# Designing a minibinder for an Actinomycetes NUDIX hydrolase

The target is a NUDIX hydrolase from Actinomycetes.

Target sequence: MSIPPYVAKLRHLIGSDHLLWLPGVNGVVVDDEDRVLLHRRADNGRWTLICGILDPGEQPADGIVREVWEETGVLVRVERLTSITVSPMRRYSNGDRAQYLELTFRCSPIDGEAHVHDDESVEVGWFRLHELPELDPDIRARIERSVVGVDEVWFQPPSFEVPQSEGVR

Starting binder sequence: SKEFLNELKKTAKRLEKRLEEVKERKKESGDKDGKDEREIEKLERDLEQLFRAIEYEEQKMKENQ

Modelled complex:
């Protein structure tokens, strides 16, 4: 229900046997009281960040402004990109597989009162940083990276092994 | 969406009016603690993003016609 029409068409064309690689955006919206905007998903009841799939041609910052408004009614200012990650592969109950390039942004509210604004949420709320609900570890990590006072974009360092023995070929 | 575009425009109008009010207050009363200048800077940043979002949404709707 929350997937863009083009994603639905791609899945229809390629079937459940293939992994879809999709562009995802996440928003860490922090207000002046150091509270983070979260939503509780309708499909699994878990608290998480506002997130969504980019439309074709949509810039990531535009996408997160749209997604936050669509899900919560809050208009946000995008402050900075805070991380680039790859999600775990997700397998849905119908057998579909997807994996996301995830772009995470720090945002601030401009206007609007947070509320359940679409079908994707059963609850929307502001949480103090020290009183966050139970969150998946990767979601908690995204929040933490977005609230620290550094401007650097986080990424997973490259994986490689350092040779144990020098001079041996 | 048309609803999203309307909300962007409504917020932009409200912030434009607020910006005018704060600029006038700064001229008439001075800004001895710098609060008006900081509010002006925040409002200008927010308006810049809102105008870009409006332009993007308007272009998107035109291309889908």
């Amino acid at each position: 229900m929350s997937i863009p029409p083009y994603v639905a068409k791609l899945r229809h064309l390629i079937g459940s046997d293939h992994l879809l690689w999709l562009p995802g955006v996440n928003g860490v919206v922090v207000d002046d009281e150091d509270r983070v905007l979260l939503h509780r998903r309708a499909d699994n009841g878990r608290w998480t960040l506002i997130c969504g799939i980019l439309d074709p041609g949509e810039q990531p910052a535009d996408g997160i402004v749209r997604e936050v408004w669509e899900e919560t009614g809050v208009l946000v200012r995008v402050e900075r990109l805070t991380s680039i990650t790859v999600s775990p592969m997700r397998r849905y109950s119908n057998g579909d597989r997807a994996q996301y390039l995830e772009l995470t942004f720090r945002c601030s509210p401009i206007d609007g009162e947070a509320h359940v604004h679409d079908d994707e949420s059963v609850e929307v709320g502001w949480f103090r940083l020290h009183e966050l609900p139970e969150l998946d570890p990767d979601i908690r990590a995204r929040i933490e990276r977005s609230v620290v006072g550094v401007d650097e974009v986080w990424f997973q360092p490259p994986s490689f092994e350092v040779p144990q023995s020098e001079g041996v070929r | 969406s048309k609803e999203f575009l309307n909300e962007l425009k409504k917020t932009a109008k409200r912030l434009e009016k607020r910006l005018e009010e704060v600029k006038e207050r700064k001229k008439e009363s001075g800004d001895k603690d710098g609060k008006d200048e900081r509010e002006i800077e925040k409002l200008e940043r927010d308006l810049e993003q809102l105008f870009r979002a409006i332009e993007y949404e308007e272009q998107k709707m035109k291309e889908n016609q």

All structures and outcomes here come from computation, and none has been measured in an experiment.

## Around the target's Trp69 and Leu75

Q: Round 1 combines Glu3Ser, Asp46Glu and Lys60Asn in the binder. Glu3 rests against target Trp69, Asp46 forms a salt bridge with target Arg77 and touches target Ile110, and Lys60 sits near the like-charged target Arg66. What happens?

A: Predicted affinity is much lower, so the starting design remains the parent sequence. The variant has no reliable placement on the target. A longer acid at position 46 may fit Arg77 poorly, but the three changes cannot be judged separately.

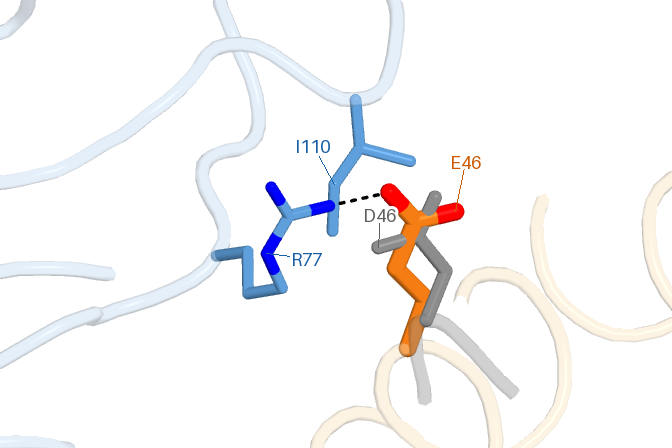
Asp46Glu with target Arg77 and Ile110, showing the old side chain in gray, the new one in orange and target residues in blue. Throughout, dashed lines are the polar contacts of just the one model drawn; the discussion ignores those that don't recur across predictions.

Q: Phe4, on the binder's first helix, nestles among target Val65, Arg66, Trp69 and Leu75. How does Phe4Leu fare in round 2?

A: It is predicted to impair binding severely and is dropped. No dependable bound structure emerges. Leucine is also hydrophobic, but its shorter, branched side chain probably cannot cover this patch as the ring does.

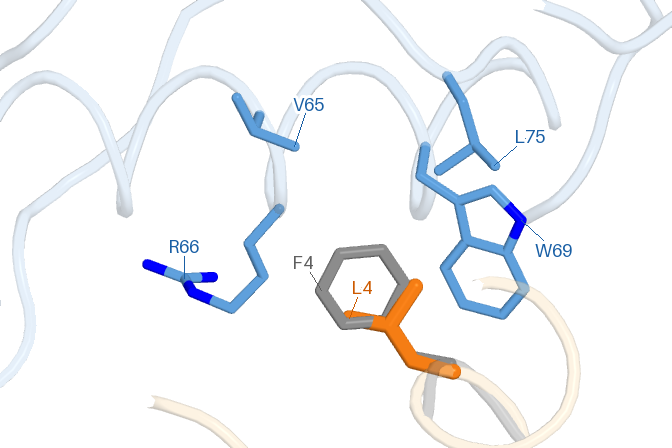
Phe4Leu, overlaid on the parent's pose, with target Val65, Arg66, Trp69 and Leu75.

Q: One helical turn along, binder Leu8 touches target Leu75. What does Leu8Met do in round 3?

A: The variant ranks higher and becomes the parent sequence. Met8 still touches Leu75, while binder Leu50 gains contact with target Ile110 and binder Tyr56 loses contact with target Glu58. The flexible, unbranched methionine may let the helices settle more comfortably on the target.

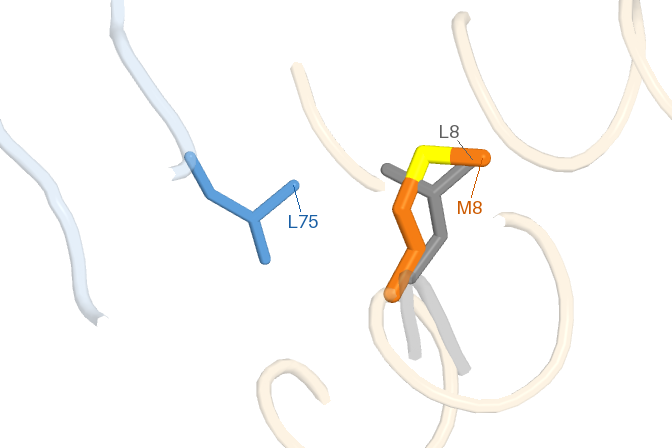
Leu8Met beside target Leu75.

Q: Round 4 brings Glu3Arg, Phe4Trp and Lys60His. Glu3 and Phe4 share target Trp69, Phe4 also meets target Val65, Arg66 and Leu75, and Lys60 lies near Arg66. How does this set rank?

A: It ranks far lower and is set aside. Its position on the target is uncertain. Tryptophan may be too bulky for the site of Phe4, although either of the other changes could be responsible.

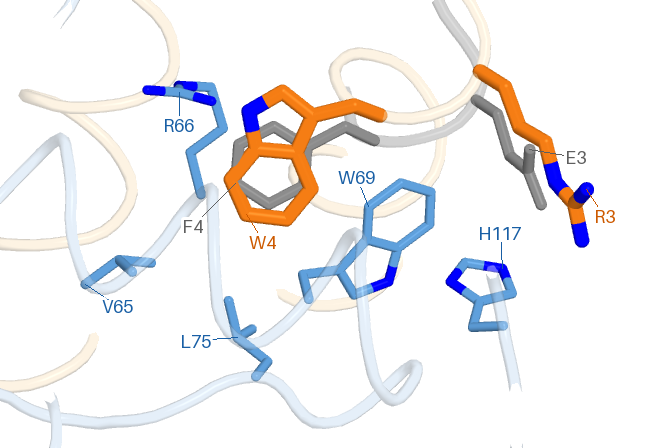
Phe4Trp and Glu3Arg with target Val65, Arg66, Trp69, Leu75 and His117.

## The second helix and the target's strands

Q: Phe51, in the binder's second helix, makes no lasting contact with the target. What follows from Phe51Pro in round 5?

A: The result is a poorer predicted binder, and Phe51 stays. Pro51 makes no lasting contact either, and neighbouring Leu50 loses target Ile110. Proline lacks the backbone amide hydrogen that a helix relies on, so it probably distorts this stretch.

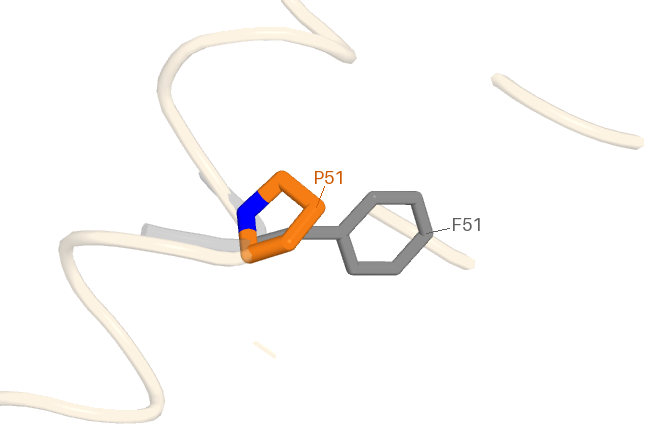
Phe51Pro, with no target residue near enough to draw.

Q: Round 6 joins Glu7Val, Met8His and Asp46Trp. In the parent sequence, Glu7 touches target Trp69, Met8 touches target Leu75, and Asp46 pairs with target Arg77 beside Ile110. What is the effect?

A: Predicted affinity falls sharply, and none of the changes is kept. The complex cannot be modelled with confidence. Tryptophan cannot replace the salt bridge, and polar histidine may suit Leu75 poorly, but no single cause is isolated.

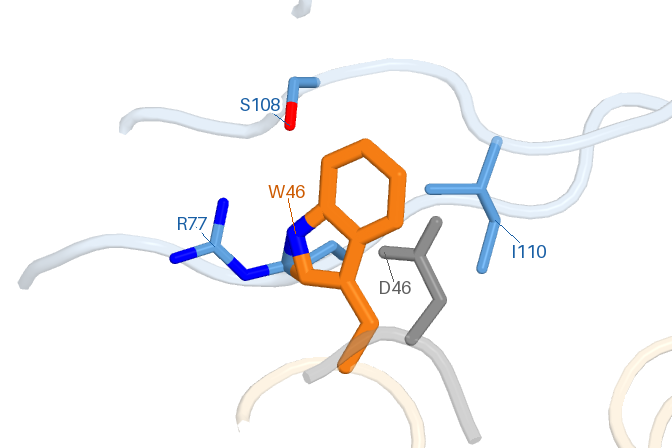
Asp46Trp with target Arg77, Ser108 and Ile110.

Q: Round 7 makes Lys42Arg, Gln49Ile and Tyr56Met along the second helix. Lys42 is near the like-charged target Arg77, and Tyr56 touches target Asp62. Gln49 lies against Arg77 and hydrogen-bonds to the backbone of target Val76 and Val78. How does the variant compare?

A: It is a far poorer predicted binder and is discarded. Binder Arg42, Asp46 and Ile49 all touch Arg77, and Met56 touches Asp62, but the backbone hydrogen bonds are gone and binder Leu50 leaves target Ile110. Losing the glutamine amide is a plausible cause, since isoleucine offers the target's strand no side-chain hydrogen bonds, though the other changes may contribute.

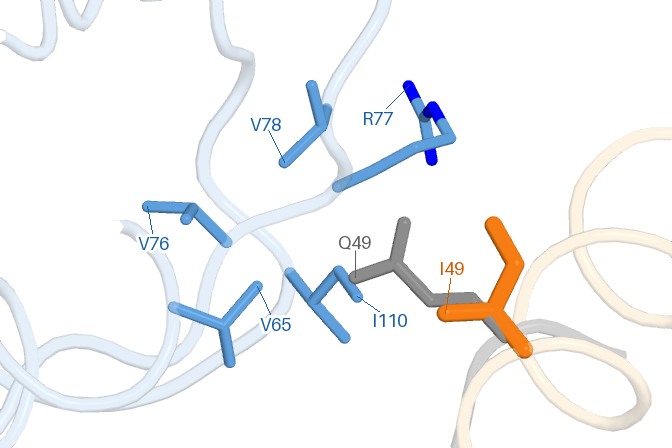
Gln49Ile with target Val65, Val76, Arg77, Val78 and Ile110.

Q: Leu15, in the binder's first helix, only grazes target Ile110. What comes of Leu15Met in round 8?

A: The change is predicted to impair binding greatly, so Leu15 remains. Met15 makes fuller contact with Ile110, while binder Leu50 loses its own. The two side chains may compete for that surface, but the contacts hardly explain so large a drop.

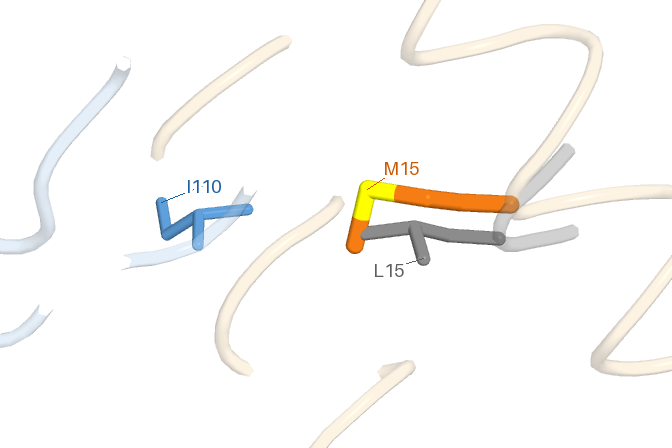
Leu15Met next to target Ile110.

## From Trp69 to the target's charged residues

Q: Round 9 introduces Phe4Met, Glu7Gln and Arg45Leu. Phe4 covers target Val65, Arg66, Trp69 and Leu75, Glu7 touches Trp69, and Arg45 lies against the like-charged target Arg77. Where does this combination land?

A: It is predicted to improve binding, and all three changes enter the parent sequence. Met4 keeps Val65, Arg66 and Trp69. Gln7 touches Leu75 and hydrogen-bonds to Trp69 and the backbone of target Gly73. Leu45 meets Arg77 without charge repulsion. The new bonds and the lost repulsion may both help, and methionine may reach where leucine could not, but this round cannot divide the credit.

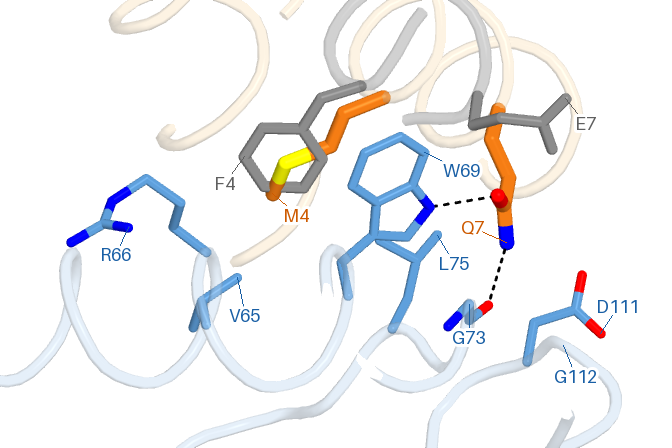
Phe4Met and Glu7Gln with target Val65, Arg66, Trp69, Gly73 and Leu75.

Q: Arg14, on the binder's first helix, forms a salt bridge with target Asp111. What does Arg14Ala do in round 10?

A: Predicted affinity is lower, and Arg14 is retained. Ala14 has no persistent target contact, and binder Gln7 loses target Leu75. The missing charge pair is the likeliest reason.

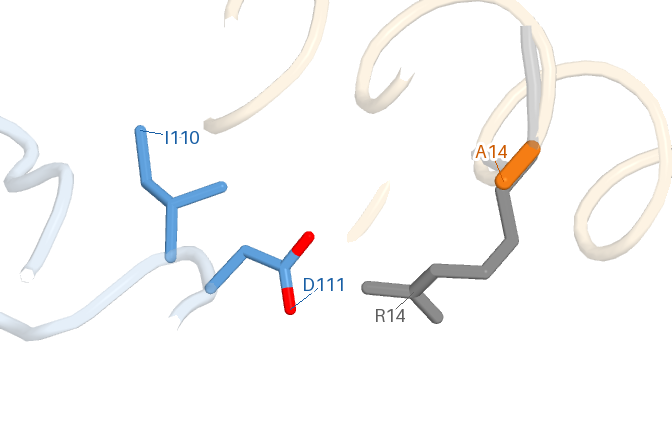
Arg14Ala with target Ile110 and Asp111.

Q: Binder Leu45 leans on target Arg77 from the second helix. How does Leu45Gly rank in round 11?

A: It ranks much lower and is not kept. Gly45 has no stable contact, and the binder shifts. Its Lys42 and Asp46 press against Arg77, with Lys42 bringing a like charge, while its Glu3 leaves target Trp69 and its Gln7 and Met8 leave target Leu75. Glycine removes the side chain and tends to loosen helices, either of which could explain the movement.

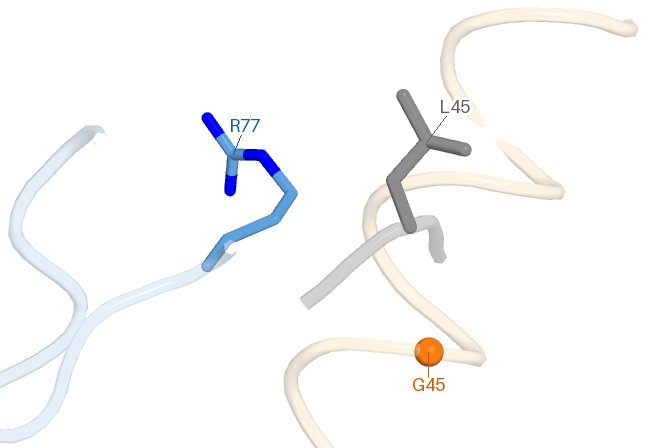
Leu45Gly beside target Arg77.

Q: Further along that helix, Tyr56 now only brushes target Asp62. What is the result of Tyr56Arg in round 12?

A: Predicted affinity is essentially unchanged, and the parent sequence keeps Tyr56. Arg56 lies against Asp62 and forms a salt bridge with it. The cost of desolvating the charges and ordering a long side chain may cancel the attraction.

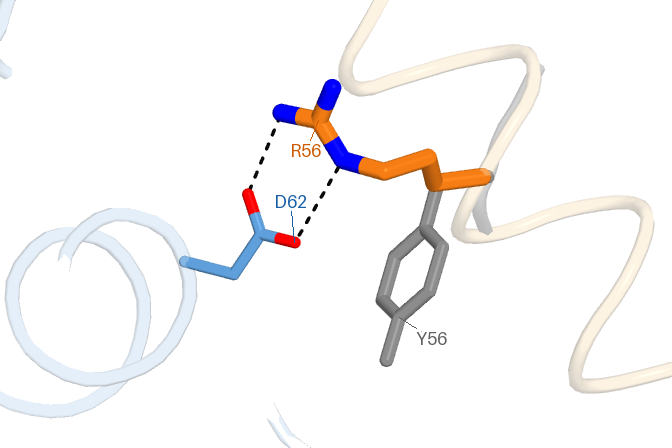
Tyr56Arg facing target Asp62.

## The first helix and the target's Asp111

Q: Binder Gln7 touches target Leu75 and hydrogen-bonds to target Trp69 and the Gly73 backbone. What happens with Gln7His in round 13?

A: This is a much poorer predicted binder, so Gln7 stays. His7 bonds to target Asp111 instead, and the binder moves. Its Glu3 loses Trp69, its Met8 loses Leu75 and its Arg14 loses the bridge to Asp111, while its Lys42 and Asp46 close on target Arg77. The ring probably cannot reproduce the geometry of glutamine, and its new partner may draw the helix out of place.

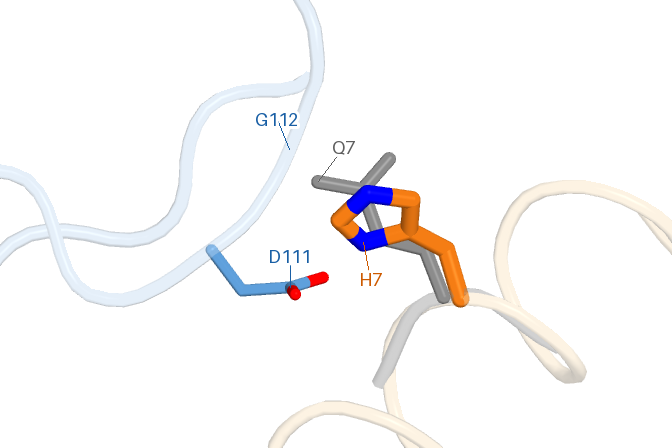
Gln7His with target Asp111 and Gly112, the parent binder overlaid on the variant's pose.

Q: Round 14 combines Thr11Met, Arg14Asn and Asp46Lys. Thr11 touches and hydrogen-bonds to target Asp111, Arg14 forms a salt bridge with that same residue, and Asp46 pairs with target Arg77 beside Ile110. How does the design respond?

A: The changes are predicted to impair binding heavily and are all dropped. No trustworthy bound arrangement is found. Asp111 loses its original partners and a positive charge replaces the acid facing Arg77, so several effects probably add up.

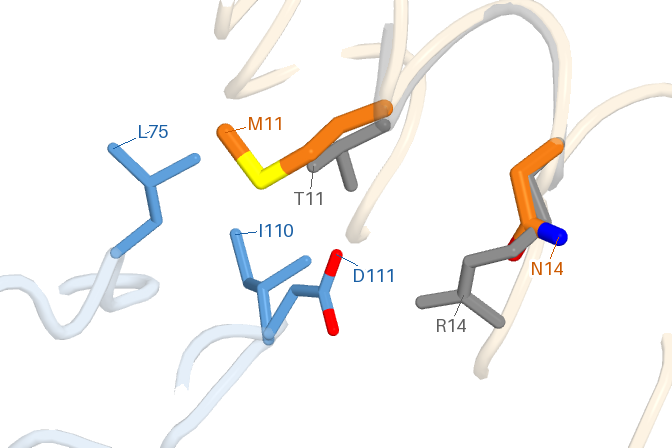
Thr11Met and Arg14Asn, overlaid on the parent's pose, with target Leu75, Ile110 and Asp111.

Q: Round 15 makes Met4Leu, Thr11Glu and Gln49Ile. Met4 touches target Val65, Arg66 and Trp69, Thr11 bonds to target Asp111, and Gln49 bonds to the target backbone on either side of Arg77. What is the outcome?

A: The variant ranks far below the parent sequence, which stands. Its placement is too uncertain to read contacts from. Glu11 may repel Asp111, and Leu4 and Ile49 each appear in earlier low-ranking variants, so any of the three could matter.

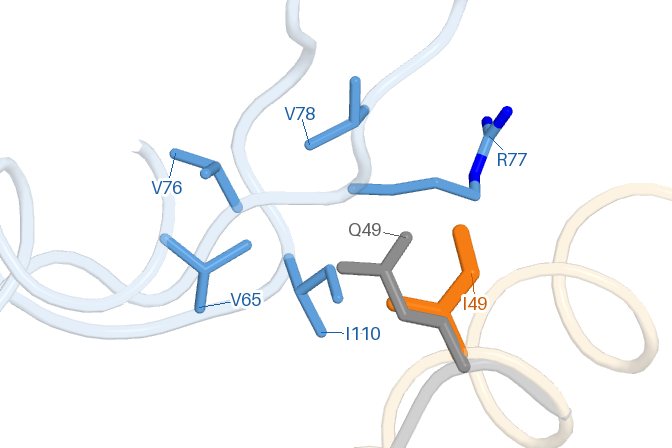
Gln49Ile, overlaid on the parent's pose, with target Val65, Val76, Arg77, Val78 and Ile110.

## Beside the target's Asp62 and Arg77

Q: Ala53, in the binder's second helix, has no regular partner on the target. What does Ala53Gln bring in round 16?

A: Predicted affinity is higher, and Gln53 joins the parent sequence. It reaches just far enough to skim target Asp62 and Val65. It may fill some space at the rim of the interface, though such light contact does not fully explain the gain.

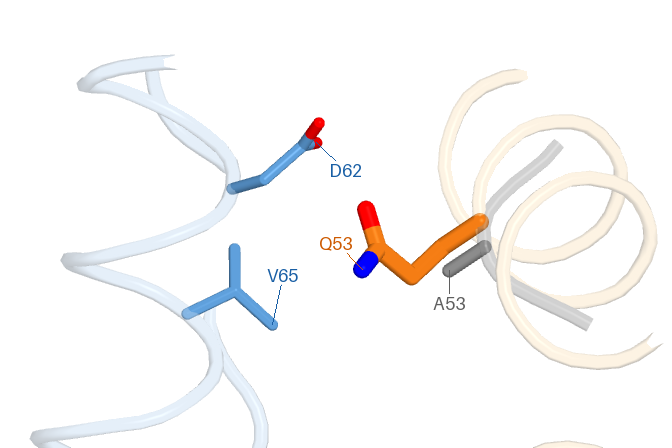
Ala53Gln with target Asp62 and Val65.

Q: In round 17, Leu45Arg restores the starting residue where binder Leu45 rests on target Arg77. How does it compare?

A: It ranks lower, and Leu45 is kept. Arg45 still touches Arg77 but puts like charges close together, which probably accounts for the loss. This single change suggests that Leu45 supplies at least part of the gain in round 9.

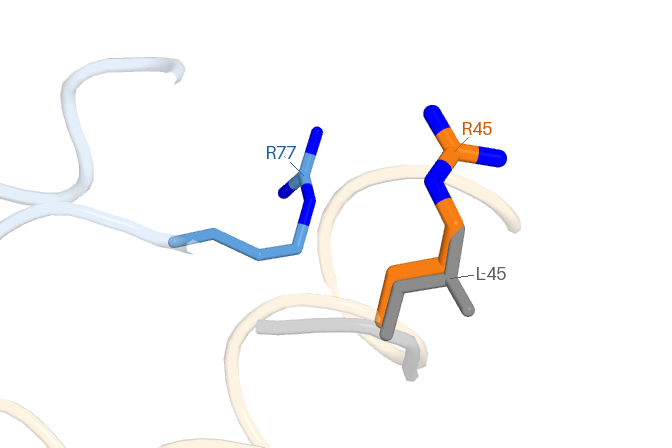
Leu45Arg against target Arg77.

## The whole interface

The best design is the one from round 16, which carries Phe4Met, Glu7Gln, Leu8Met, Arg45Leu and Ala53Gln. It ranks far higher than the start, and its interface is modelled with confidence.

Final binder sequence: SKEMLNQMKKTAKRLEKRLEEVKERKKESGDKDGKDEREIEKLELDLEQLFRQIEYEEQKMKENQ

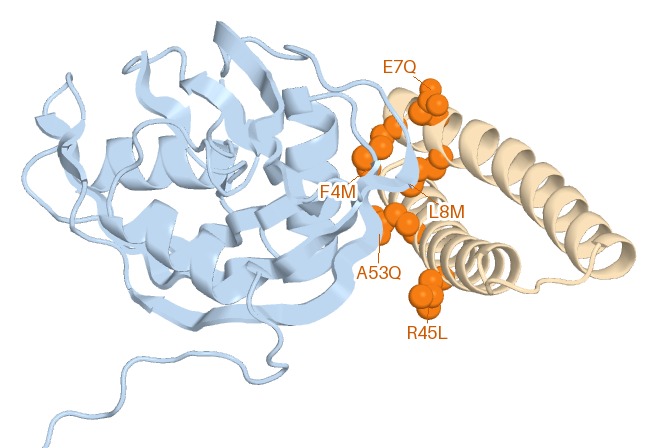
The final complex, with the target in pale blue, the binder in pale orange and side chains that differ from the start as orange spheres.

On the binder's first helix, the predictions favor flexible, unbranched side chains over the target's hydrophobic patch: Glu3 and Met4 on target Trp69, and Gln7 and Met8 on target Leu75. The hydrogen bonds of Gln7 are not evident in the final model, so their importance is uncertain. Target Asp111 is well served by a small hydrogen-bond donor, Thr11, and a positive partner, Arg14.

On the second helix, they favor surrounding target Arg77 with nonpolar Leu45, acidic Asp46 and Gln49, whose amide bonds to the backbone of target Val76 and Val78. Hydrophobic Leu50 covers target Ile110. At the rim, glutamine is preferred to alanine at position 53, while position 56 accepts tyrosine or arginine.

The predictions argue against Leu4, His7, Ala14, Met15, Gly45, Arg45 and Pro51 in the binder, each tested alone. More tentatively, the combined changes suggest avoiding tryptophan at position 4, an acid facing target Asp111, and the loss of binder Asp46 or Gln49.